# Minibinder design against a probable Fe(2+)-trafficking protein

The target is a probable Fe(2+)-trafficking protein from the Terrabacteria group.

Target sequence: MSRTVHCVKLGKDLPGLEEPPFPGALGERIYENVSAEAYELWKPHLTTIINHYGLNPADPETRRMLRQEMEAFFFGQENLEADNLSPDTVQQ

Starting binder sequence: SFEIFMLIFQAGETIAVIGEKLTAGGYPRRAREIARYFKARISRAVRELSPAALERELKIINRELKNALEEVERFLANQ

Backbone model:
């Protein structure tokens, strides 16, 4: 179904994901707060990370690191919408 | 390769959630059995399948894991 979320990454109301991308608190947070368009931006970002570090997704430490990277990527900019700008807002 | 990577990540997260819920519910042996079964299936698929076949198998595994999580949630809610 076409549902609308207030996308914290892109700062506007946009079509959301049809379901959480994975279970757990982070997956639900992304589902409620990240548009499908913003989630597509994660793809090239993740590809860069995989190639730079040679990541193995089956490794539990890799999964923990990726959860941290997702949080930074999607939600590290929330303060911009609350009138605060992080001095170090570029995350590539 | 992004889809395969995220499918493996998704499966790992689902396995972890199932394990957390079952262990907290008093079923740590069942949690370990489920994790061992699905981790072995993923490992075998990564080792043995072409990328196209691997993607298909990982989608099946993730559907089975989603169903297993729903069954665990129903089971624990009826305790």
């Amino acid at each position: 179904m076409s549902r609308t979320v207030h996308c914290v990454k892109l700062g506007k109301d946009l079509p959301g994901l049809e379901e959480p991308p994975f279970p757990g608190a982070l997956g639900e947070r992304i589902y409620e707060n990240v548009s499908a368009e913003a989630y597509e931006l994660w793809k090239p970002h993740l590809t860069t990370i995989i190639n730079h570090y040679g990541l193995n997704p089956a490794d539990p430490e890799t999964r923990r690191m990726l959860r941290q990277e997702m949080e930074a990527f999607f939600f590290g900019q929330e303060n911009l919408e609350a009138d605060n700008l992080s001095p170090d807002t570029v995350q590539q | 390769s992004f889809e395969i990577f995220m499918l493996i990540f998704q499966a790992g997260e689902t396995i972890a959630v199932i394990g957390e819920k079952l262990t907290a519910g008093g079923y740590p042996r069942r949690a370990r059995e489920i994790a061992r079964y699905f981790k072995a299936r993923i490992s075998r698929a990564v080792r043995e399948l072409s990328p196209a076949a691997l993607e298909r198998e990982l989608k099946i595994i993730n559907r089975e894991l989603k169903n297993a999580l729903e069954e665990v949630e129903r089971f624990l809610a009826n305790q």

All structures and binding outcomes here are computed predictions, not measurements.

## 1. I8L+E13R

I8L+E13R, both in the binder's first helix, ranks worse than the starting design. L8 keeps the contact I8 makes with target P57 but loses A58. E13 forms salt bridges with target R63 and R67, whereas R13 puts a positive charge beside R67. Repulsion is a plausible cause, though neither substitution is isolated. The start remains the running best.

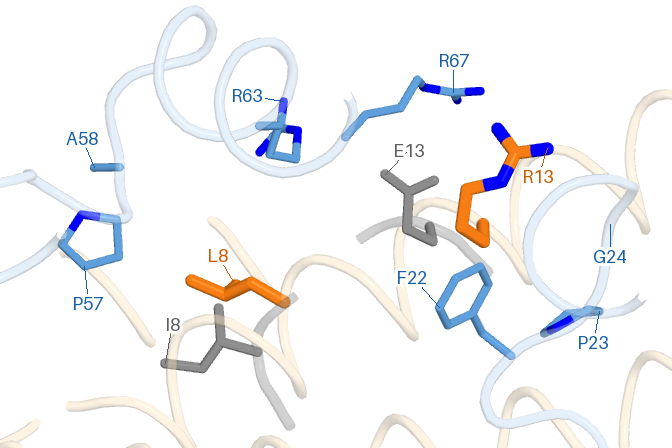
I8L+E13R near target P57, A58, R63 and R67, with old side chains gray, new ones orange and target residues blue. Throughout, dashed lines are the polar contacts of just the one model drawn; some don't hold up in repeat predictions, and the text doesn't count them.

## 2. F5W+E13K

F5W+E13K is far less likely to bind, by the model, and is dropped. In the running best, F5 of the first helix lies against target L46, I50, L55, P57 and L66. The variant cannot be placed reliably, so its contacts are unknown. A bulkier ring and a lysine facing the target's arginines are both possible liabilities.

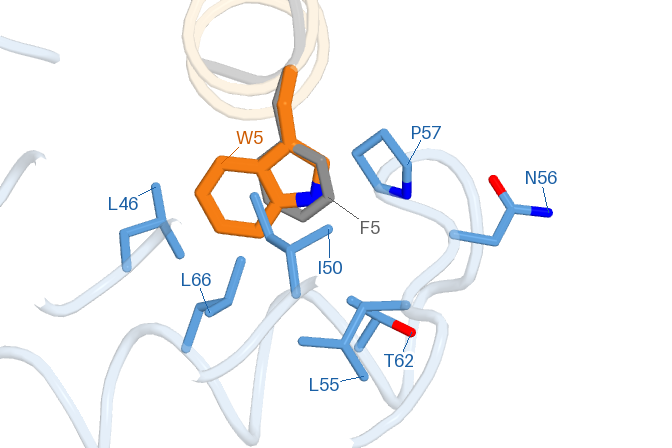
F5W, laid onto the earlier design's pose, among target L46, I50, L55, P57 and L66.

## 3. M6Y+F9W

M6Y+F9W is predicted to be severely damaging and is not kept. Both positions are in the first helix, where M6 touches target L46 and F9 nestles among target F22, R63, L66, R67 and M70. Enlarging both might crowd the interface, but the predicted arrangement is too uncertain to show this.

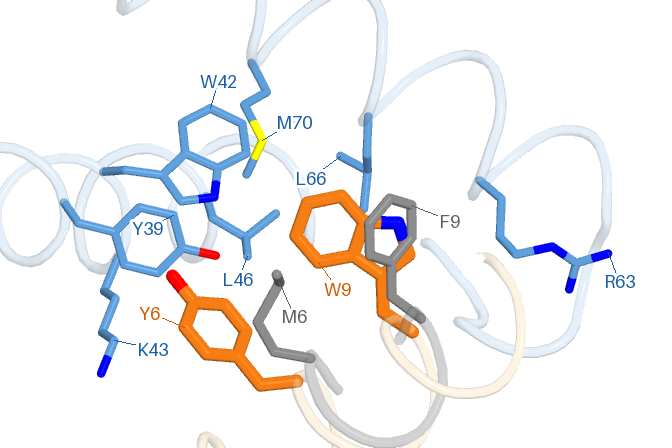
M6Y+F9W with target W42, L46, R63, L66 and M70.

## 4. Q10W

Q10W ranks far worse, so the start stands. Q10, in the first helix, rests against target F22. Tryptophan extends that contact to P21 and P23 in the same loop, while binder I8 loses target A58. The added contacts do not explain the decline; perhaps the large ring hampers the helix's seating.

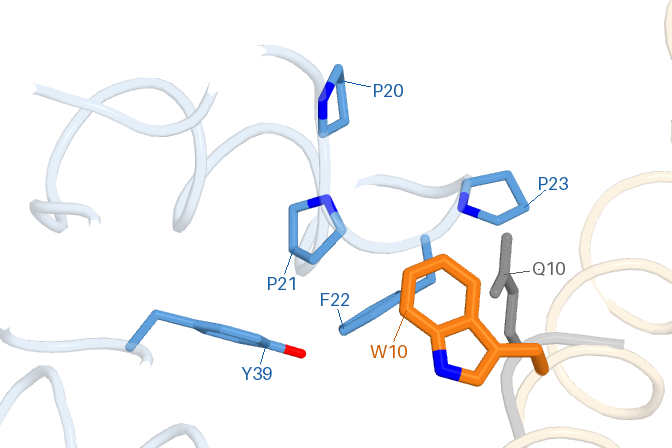
Q10W beside target P21, F22 and P23.

## 5. F2L+F5L

By the model, F2L+F5L is less likely to bind, and the pair is set aside. Near the start of the first helix, F2 covers target W42, K43 and L46, but L2 reaches only K43. L5 holds only target I50 and P57. Binder M6 picks up target Y39 and W42, apparently too little to offset the lost hydrophobic packing.

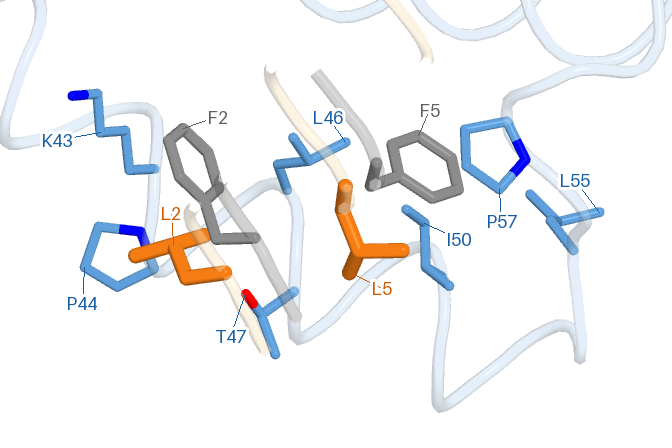
F2L+F5L with target K43, L46, I50, L55 and P57.

## 6. E13Q

E13Q is predicted to be tolerated, ranking about level with the running best, which stays unchanged. Glutamine gives up the salt bridges but hydrogen-bonds to target R63 and lies against F22 and R67. A neutral polar group of the same length therefore seems able to stand in for the acid.

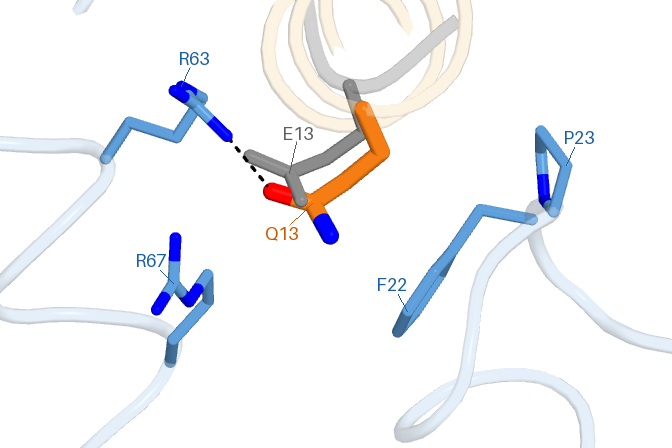
E13Q with target F22, R63 and R67.

## 7. Q10E

Q10E ranks better and becomes the running best. Like glutamine, glutamate touches target F22, and it forms no salt bridge. Elsewhere, binder F5 trades target L46 and L66 for N56 and T62, binder M6 gains target W42, and binder I8 loses target A58. These shifts offer no clear explanation for the gain.

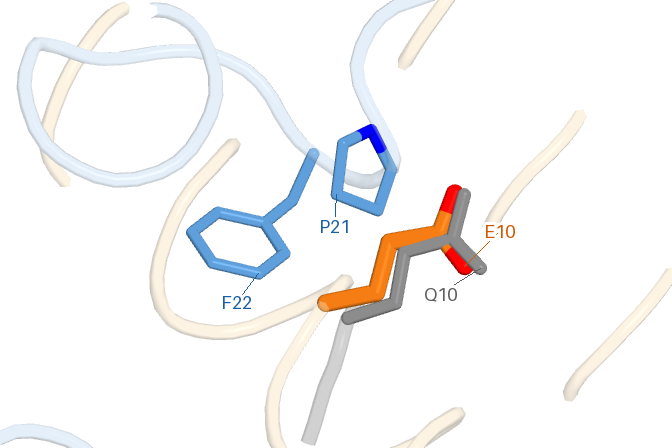
Q10E beside target P21 and F22.

## 8. F9W

On the Q10E design, F9W is predicted to be highly damaging and is discarded. Tryptophan retains target F22, R63, L66 and R67 but exchanges M70 for W42. The contact shifts that accompanied Q10E also reverse. This single substitution suggests that the site fits phenylalanine closely and accommodates the larger ring poorly.

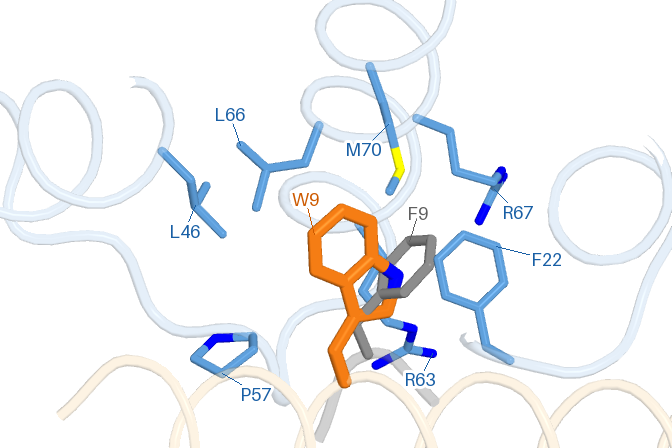
F9W among target F22, R63, L66, R67 and M70.

## 9. F9L

F9L ranks worse than the running best, so F9 stays. Leucine still meets target F22, L66 and R67 but no longer reaches R63 or M70. It probably underfills the site, and it lacks a flat aromatic face to lay against the target's phenylalanine and arginines.

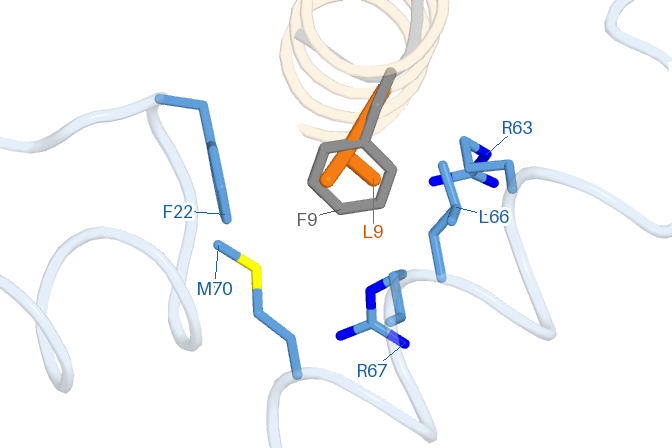
F9L among target F22, R63, L66, R67 and M70.

## 10. F5W+F9M

The model rates F5W+F9M much less likely to bind, and neither substitution is kept. W5 preserves the contacts of F5 and adds target L66, while M9 retains only target F22 and R67. Binder M6 and L69 also lose target W42 and P23, respectively. Thinner packing at position 9 would echo F9L, although W5 may contribute.

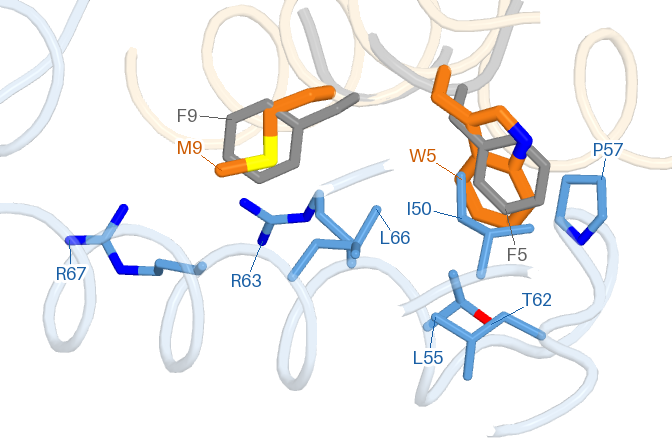
F5W+F9M with target I50, L55, P57, L66 and R67.

## 11. T14R+L69K

T14R+L69K ranks much worse and is dropped. Binder T14, in the first helix, and L69, in the third, both touch target P23. R14 maintains that contact, but K69 has no stable partner on the target. A nonpolar proline ring offers little to long, positively charged side chains, which may explain the result.

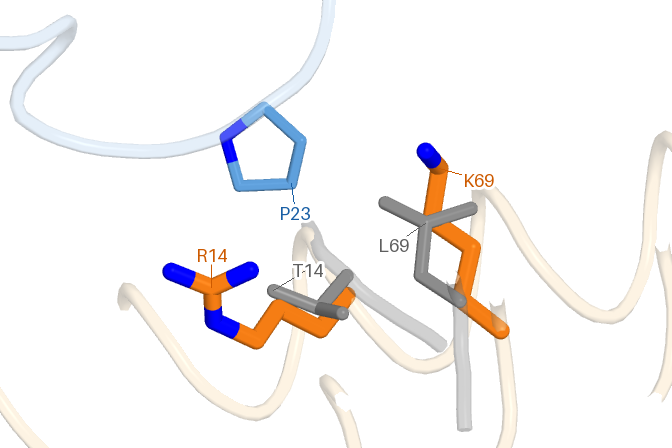
T14R+L69K around target P23.

## 12. E10D

E10D leaves the ranking essentially unchanged, and E10 is retained. Aspartate still touches target F22, while binder L69 loses target P23. Either acid appears to serve at position 10, and the L69 contact seems dispensable in this variant.

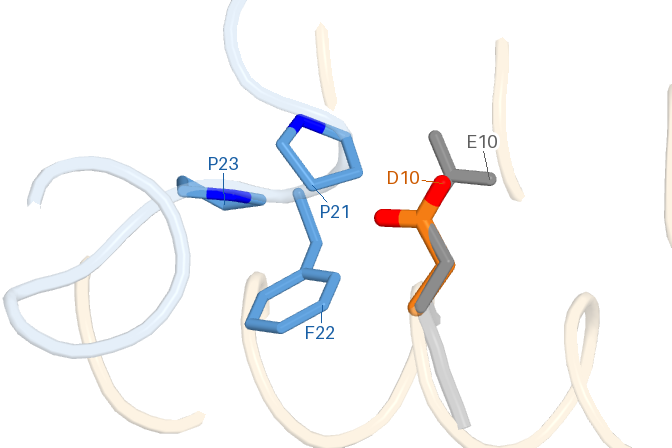
E10D beside target P21, F22 and P23.

## 13. F2D+E13W

F2D+E13W is predicted to be very damaging and goes no further. D2 leaves target W42 and L46, instead touching K43 and P44 and hydrogen-bonding to T47. W13 loses the salt bridges to target R63 and R67, though it hydrogen-bonds to the backbone of P23. Binder F5 also slips off target L55, N56 and T62. The new bonds apparently cannot make up for these losses.

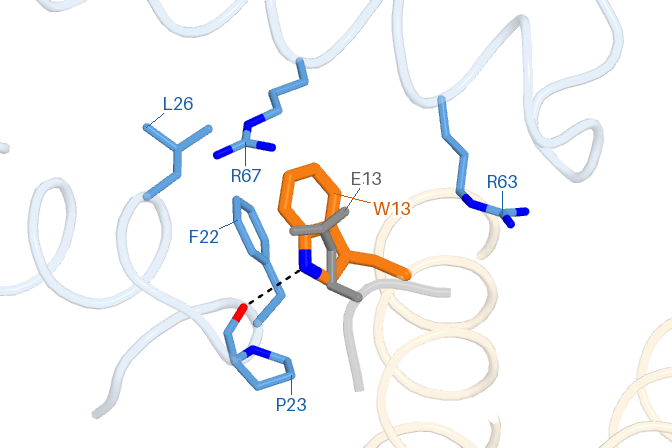
E13W with target F22, P23, R63 and R67.

## 14. F5L+I8V

F5L+I8V is predicted to be advantageous and joins Q10E in the running best. L5 keeps target I50, L55 and P57 while releasing N56 and T62, and V8 touches target P57 as I8 does. Slightly smaller side chains may let the helix settle against this loop, but neither substitution can take sole credit. The earlier decline with F2L+F5L may thus reflect the loss of F2, although the backgrounds differ.

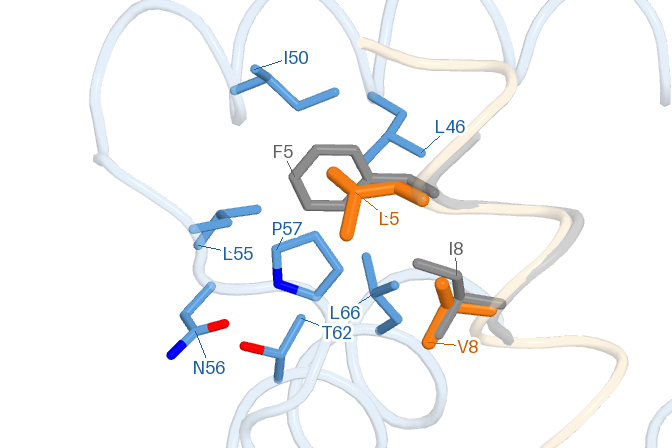
F5L+I8V with target I50, L55, N56, P57 and T62.

## 15. F2I+E13K

F2I+E13K is far less likely to bind than the new running best, by the model, and is discarded. It removes the ring covering target W42, K43 and L46 and reverses the charge facing target R63 and R67. Either could be costly, but no dependable model of the complex emerges to show the new contacts.

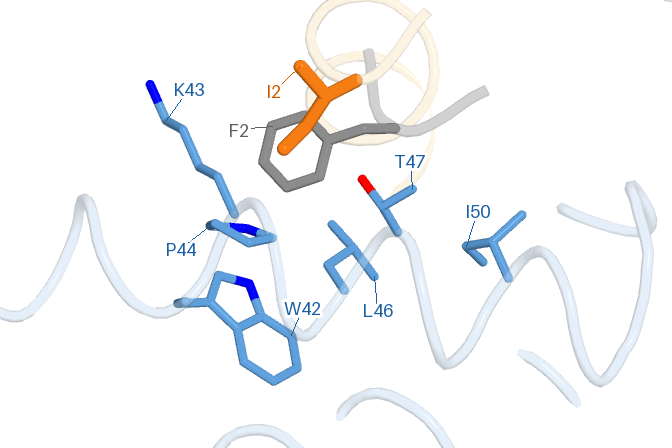
F2I near target W42, K43 and L46.

## 16. L5A+V8I

L5A+V8I ranks far worse and is not carried forward. I8 touches target P57 just as V8 does, but A5 loses target I50 and L55, keeping only P57. Alanine is probably too short to cover this hydrophobic patch, though the return to isoleucine may also matter.

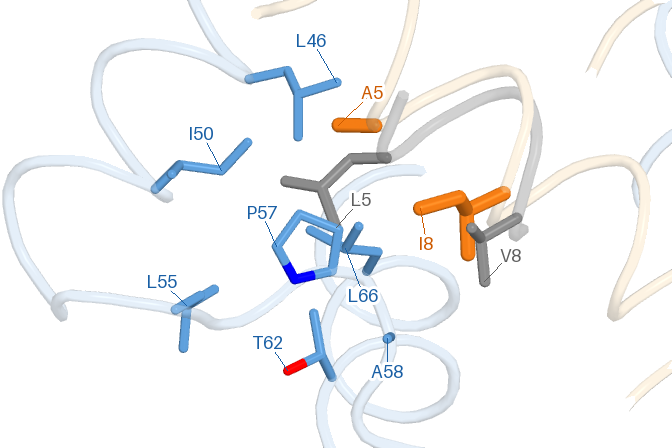
L5A+V8I with target I50, L55 and P57.

## What the predictions favor

The overall best design carries F5L+I8V+Q10E. It ranks far better than the start, and its interface is predicted with confidence.

Final binder sequence: SFEILMLVFEAGETIAVIGEKLTAGGYPRRAREIARYFKARISRAVRELSPAALERELKIINRELKNALEEVERFLANQ

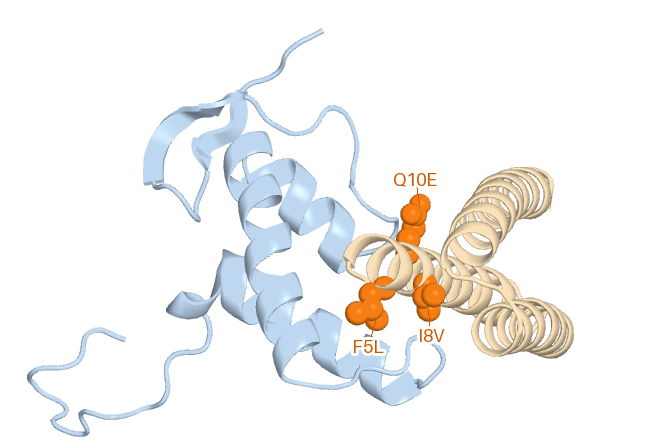
The final complex, with the target pale blue, the binder pale orange and side chains that differ from the start as orange spheres.

The binder's first helix carries most of the interface. The clearest predicted preference is for phenylalanine at position 9, among target F22, R63, L66, R67 and M70: leucine ranks worse and tryptophan far worse. Binder F2 covers target W42, K43 and L46, with M6 alongside on target W42, L46 and M70. Both are worth keeping, although each is only replaced together with another residue.

Around target I50, L55 and P57, the predictions favor moderate hydrophobic bulk, with leucine at binder position 5 paired with valine at 8. Variants with tryptophan or alanine at 5 rank poorly.

Facing target R63 and R67, binder position 13 suits glutamate or glutamine. Every variant with arginine, lysine or tryptophan there ranks lower, always alongside another substitution. Position 10 favors glutamate or aspartate and disfavors tryptophan, even though E10 has no steady target contact in the final model. Binder T14, V17 and L69 surround target P23, where the predictions argue against introducing positive charges at 14 and 69 together.

Overall, the predictions favor side chains sized to their sites and no positive charge opposite the target's arginines. Extra bulk is best avoided, even where it adds contacts.